Student: The target is a bacterial Peptidase M48 domain-containing protein: MKFDHVFEYVEIESEYLKNILNDTLERISRYIDLEKLNLGPIKEMPTFSGEVAEVTENGWIVINSKQLQELEHHVAMAIIAHEIAHSYLEHYLDMMSDDGGLQNEKEADDQARKWGFDVDYFREVLGPPHSTEKLNNP

The starting minibinder is: SERERLFEFLFFRRQLGRMLRRHGGTLEEFERVIALVEAGDEEEIRAYLARRNVRDPRVYVLFRRMMALQ

The two are predicted to dock like this:
Amino acid sequence: MKFDHVFEYVEIESEYLKNILNDTLERISRYIDLEKLNLGPIKEMPTFSGEVAEVTENGWIVINSKQLQELEHHVAMAIIAHEIAHSYLEHYLDMMSDDGGLQNEKEADDQARKWGFDVDYFREVLGPPHSTEKLNNP
Amino acid sequence: SERERLFEFLFFRRQLGRMLRRHGGTLEEFERVIALVEAGDEEEIRAYLARRNVRDPRVYVLFRRMMALQ
């Protein structure tokens, strides 16, 4: 993987997932020095939430590559960028809020939009953010 | 796994250093704070945060995560 140094640790075997991550980080690099991301560790496994991807309370970026590869490439990139945004914004350190994490989801969507990803289409495919379905910010 | 806990701890340690620097902390202060985490001394950690007037709840979460990983 071309940019594995931006993550604390990398546990990924899927060539598909490596390629999506490379494409996604290449686009993000047009907007920010990748060394400033300070991303948590990343691994490939089924998520605890049942979603395609999540950031856990212990800072892991978790991606179900088998589910992700069933989606269009630009949708998969937007999903990955949304998770990278959660890690970049340090959402794994936020205590449960009264809104069930909806503000954090909005922030991650907004950040992915700033990086040029098609969040609106991503939401058409997966639906709106839910406090219980996204990224352990219930 | 024990390996995953190590990576989580090292990640949170790096984030703690960044957060302390943002609040004007020194390297000596960071080393003392890490020693308190390693000792599991919650009372001294709370006293430290009170002395620094740290109100950011993310800092409390970070300390709790690091102590739980030991």

All structures and binding effects discussed here are computed predictions, and none has been measured.

What happens with F7→P and R58→M in the binder?

Tutor: This variant ranks far worse, with no reliable pose. Originally, binder F7 rests on target Y9, while R58 pairs with target E90 and D94 and hydrogen-bonds to the L89 backbone. Proline may distort helix 1, and methionine lacks arginine's charge, so either could be responsible.

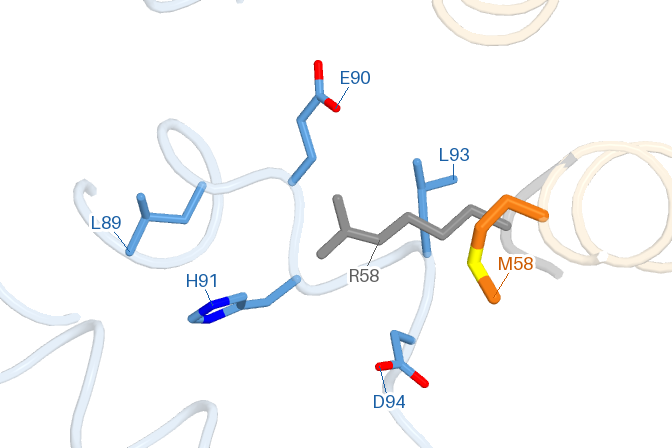
Binder R58→M beside target L89, E90, L93 and D94, with the old side chain gray, the new one orange and target residues blue. Throughout, dashed lines are the polar contacts of just the one model drawn; the text counts only contacts that most of the models share.

Student: What about F11→Y with R14→V?

Tutor: The pair is predicted to be very harmful, leaving the binder's placement uncertain. In the baseline, F11 on helix 1 nestles among target E8, L39, G40, P41 and Y92. An added hydroxyl may fit poorly there, and valine cannot keep R14's salt bridge to target E8.

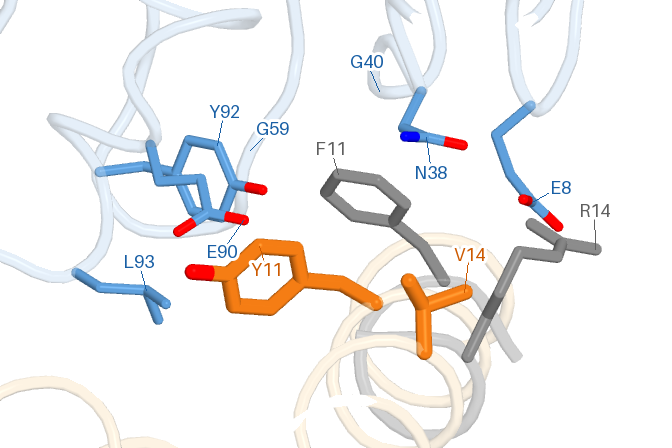
F11→Y and R14→V, overlaid on the earlier pose, near target E8, G40 and Y92.

Student: And the binder's own E8→D?

Tutor: It ranks far worse and yields no trustworthy complex. Binder E8 lies against target N58 and W60 and hydrogen-bonds to W60. Aspartate keeps the charge on a shorter side chain, perhaps placing it badly for that bond.

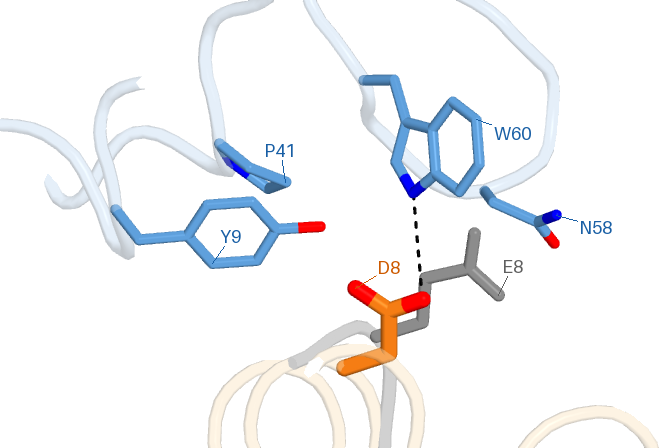
Binder E8→D beside target N58 and W60.

Student: How do F11→H and R65→K fare?

Tutor: They rank worse. H11 gains a hydrogen bond to target Y92 but loses touch with L39. On helix 4, K65 keeps arginine's hydrogen bond to the target E57 backbone, without the packing against that residue. A more polar ring at 11 may be costly, though the effects aren't separated.

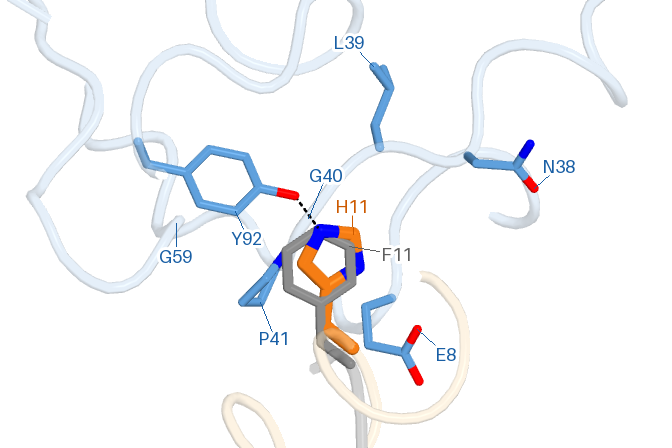
F11→H among target L39, G40, P41 and Y92.

Student: Suppose we make R58→W and R65→Y.

Tutor: That is predicted to be very harmful, and no dependable pose emerges. The baseline arginines reach target E90, D94 and E57. Bulky, neutral rings cannot form R58's salt bridges and may suit this acidic surface poorly.

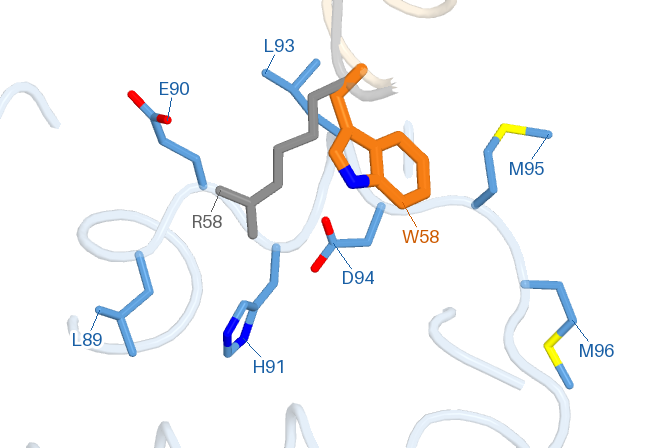
R58→W, overlaid on the earlier pose, near target E90, L93 and D94.

Student: What does M19→R do alongside R65→K?

Tutor: The combination ranks better and becomes the baseline. M19, on helix 1, only grazes target L93, whereas R19 forms a salt bridge with E90, which binder R22 gives up. K65 retains the bond to the target E57 backbone and now leans on L93. The new charge pairing plausibly helps, but neither substitution is tested alone.

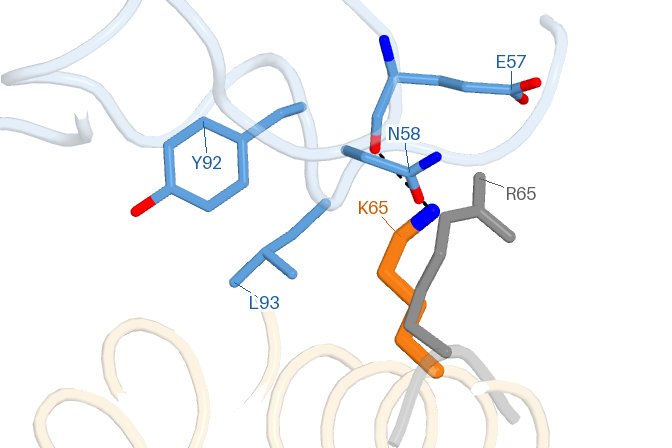
R65→K near target E57, N58, Y92 and L93.

Student: From there, what about L62→M?

Tutor: It is predicted to be harmful. Both side chains touch target L93 from helix 4; with methionine, binder F12 gains contact with L93 and K65 loses it. Branched leucine may fit more snugly, though the contacts don't settle the cause.

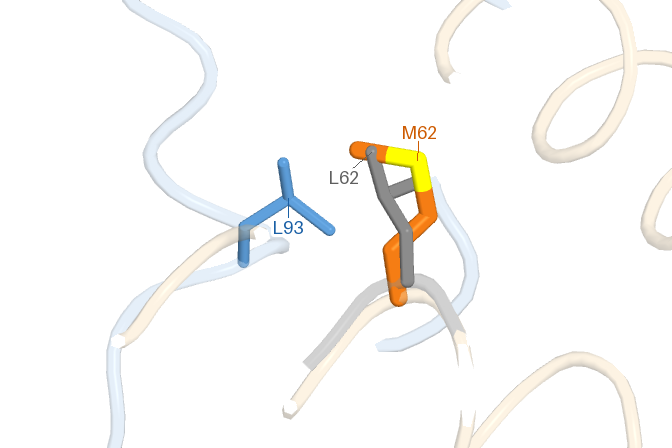
L62→M beside target L93.

Student: How about F12→I with R58→S?

Tutor: This one ranks far worse. F12, on helix 1, lies against target N58 and Y92, which isoleucine scarcely reaches. Serine loses binder R58's salt bridges and backbone hydrogen bond, and only brushes target L93. Both replacements seem too short.

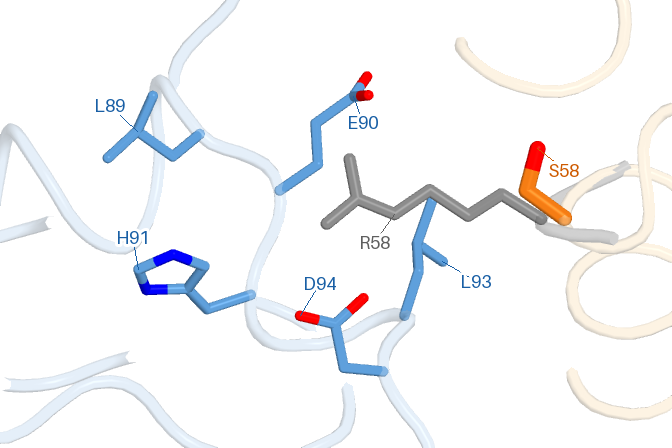
R58→S near target L89, E90, L93 and D94.

Student: And F11→Y with F12→N?

Tutor: Together they are predicted to be very harmful, with no settled pose. Both baseline phenylalanines touch target Y92. Adding a hydroxyl to one and replacing the other with a small amide probably undermines that nonpolar packing.

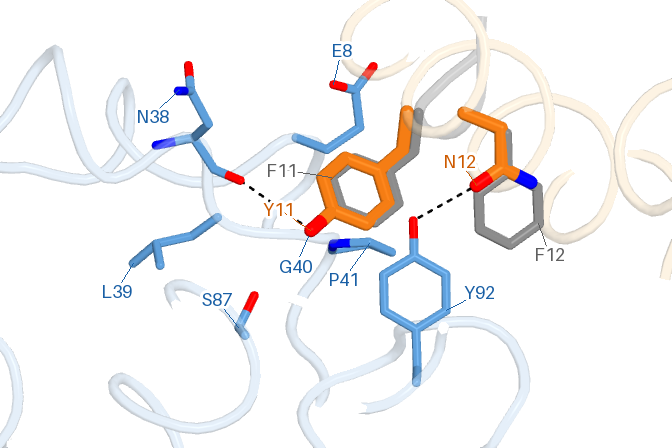
F11→Y and F12→N near target L39, P41 and Y92.

Student: What comes of L10→G and F12→G?

Tutor: The variant ranks far worse and cannot be placed reliably. L10 hardly meets target E8, but removing F12's ring takes away its packing on target N58 and Y92. The glycines may also loosen helix 1.

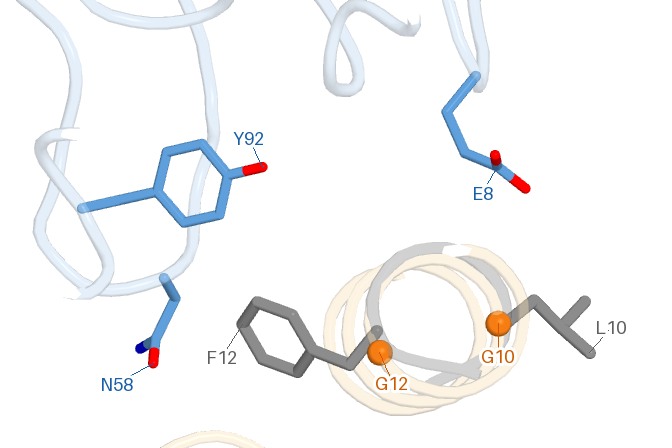
L10→G and F12→G, overlaid on the earlier pose, near target E8, N58 and Y92.

Student: What if binder position 8 takes E8→L?

Tutor: That is predicted to be very harmful. Leucine still touches target N58 and W60 but cannot hydrogen-bond to W60. Binder F7 also loses contact with W60, and R3 its salt bridge to target E11. Packing alone seems insufficient at position 8.

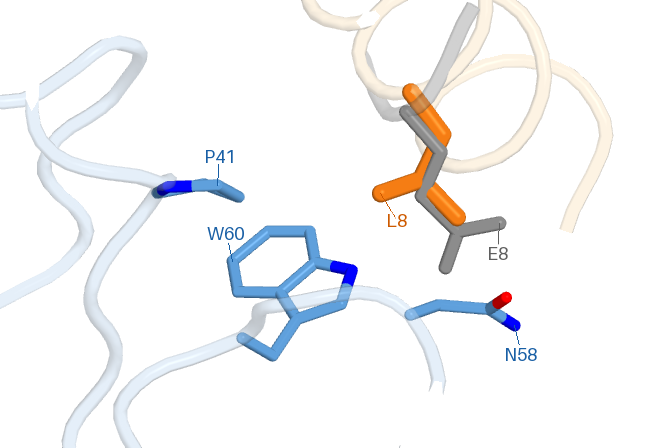
Binder E8→L beside target P41, N58 and W60.

Student: And E8→T at the same position?

Tutor: It is predicted to be helpful and joins the baseline. Threonine keeps the target N58 contact and the W60 hydrogen bond, though it no longer packs against W60. Binder V61 picks up target M95, while K65 leaves L93. Evidently the charge is dispensable. Since aspartate is also short and polar yet ranks far worse, I infer that the bonding group's type and placement matter.

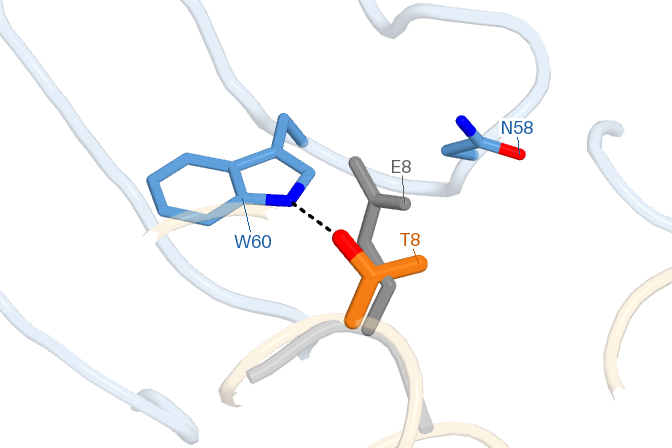
Binder E8→T beside target N58 and W60.

Student: How does V61→D with L62→G turn out?

Tutor: It ranks far worse, without a credible pose. In the baseline, both helix 4 residues cover target L93, and V61 also meets M95. A charge and a missing side chain are likely poor partners for that greasy patch.

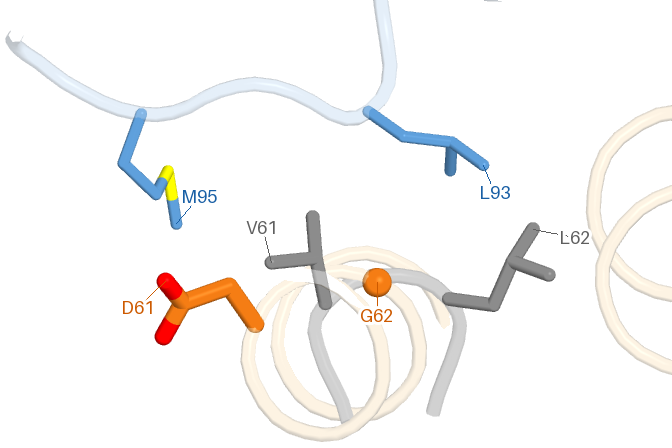
V61→D and L62→G near target L93 and M95.

Student: What about F7→I and L10→R?

Tutor: These rank better, and both carry forward. I7 keeps phenylalanine's contacts with target Y9 and W60 and adds P41. Where L10 only skims target E8, R10 lies along it, forms a salt bridge and hydrogen-bonds to its backbone. Binder K65 also regains target L93. Either substitution could supply the gain.

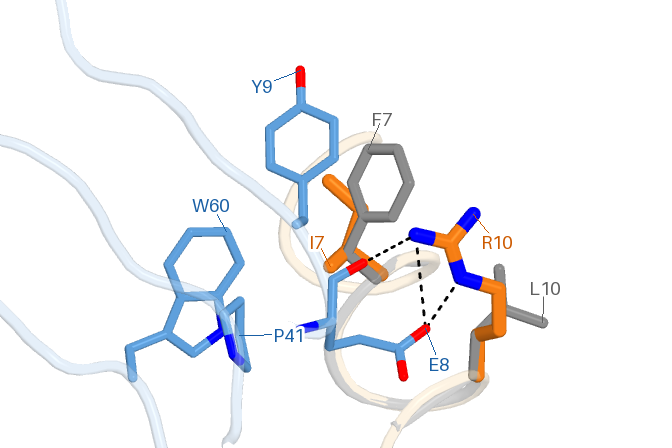
F7→I and L10→R near target E8, Y9, P41 and W60.

Student: And T8→I with R10→Y?

Tutor: That variant is predicted to be very harmful. Isoleucine touches target N58 and W60 but lacks threonine's hydrogen bond, echoing leucine. Tyrosine gives up R10's bonds and hardly contacts target E8. Further along helix 1, R14 loses its bond to the target L39 backbone, and Q15 and R18 lose theirs to E90.

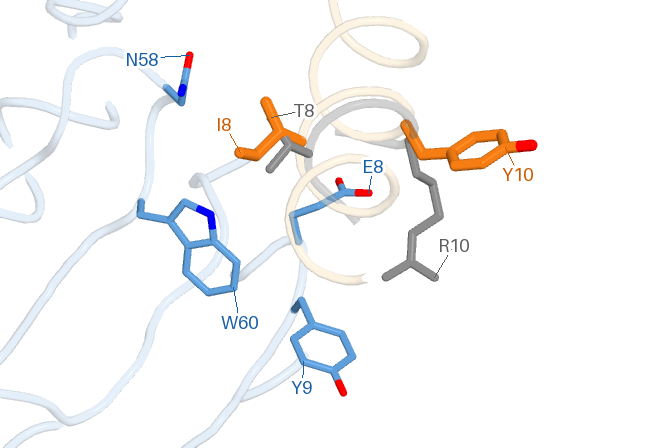
T8→I and R10→Y near target E8, N58 and W60.

Student: What does R3→E do?

Tutor: It is predicted to be harmless, ranking about the same, so the baseline keeps R3. Glutamate still hydrogen-bonds to target Y9 but loses the salt bridge with target E11, suggesting that this pairing near the start of helix 1 contributes little.

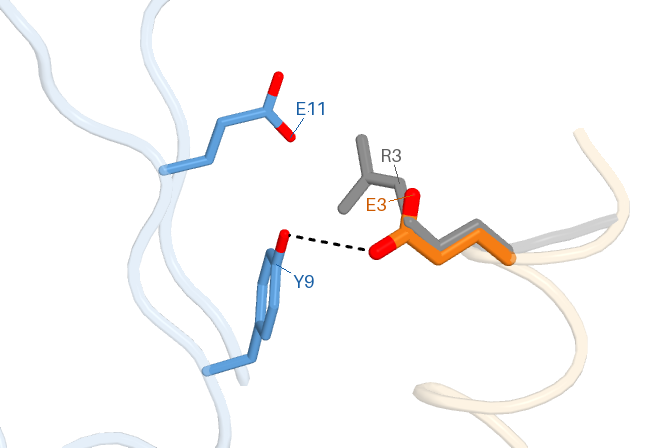
R3→E beside target Y9 and E11.

Student: Which design is best overall?

Tutor: The one carrying F7→I, E8→T, L10→R, M19→R and R65→K ranks far better than the start and has a confidently predicted interface: SERERLITFRFFRRQLGRRLRRHGGTLEEFERVIALVEAGDEEEIRAYLARRNVRDPRVYVLFRKMMALQ

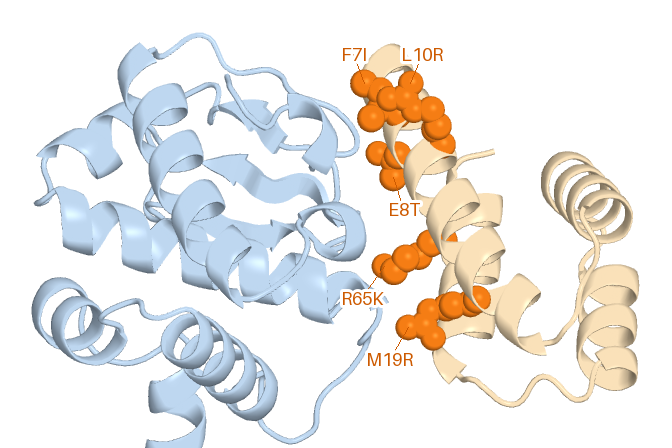
The final complex, with the target pale blue, the binder pale orange and side chains that differ from the start as orange spheres.

Student: So what does this target want from a binder?

Tutor: The predictions favor nonpolar packing from helices 1 and 4, bordered by positive side chains. On helix 1, they favor phenylalanines at 11 and 12 around target Y92, isoleucine at 7 against Y9, P41 and W60, and threonine at 8 to hydrogen-bond to W60. Arginines at 10 and 14 meet target E8, and those at 18 and 19 meet E90.

On helix 4, they favor R58 for target E90 and D94, V61 and L62 over target L93, and K65 reaching the target E57 backbone. Many of these preferences rest on paired substitutions, so individual contributions remain uncertain.

Binder position 3 tolerates charge reversal. The predictions argue against aspartate or purely nonpolar side chains at 8, smaller or more polar residues at 11 and 12, losing the arginine at 58, methionine at 62, a charge at 61, and proline or glycine in the contacting helices.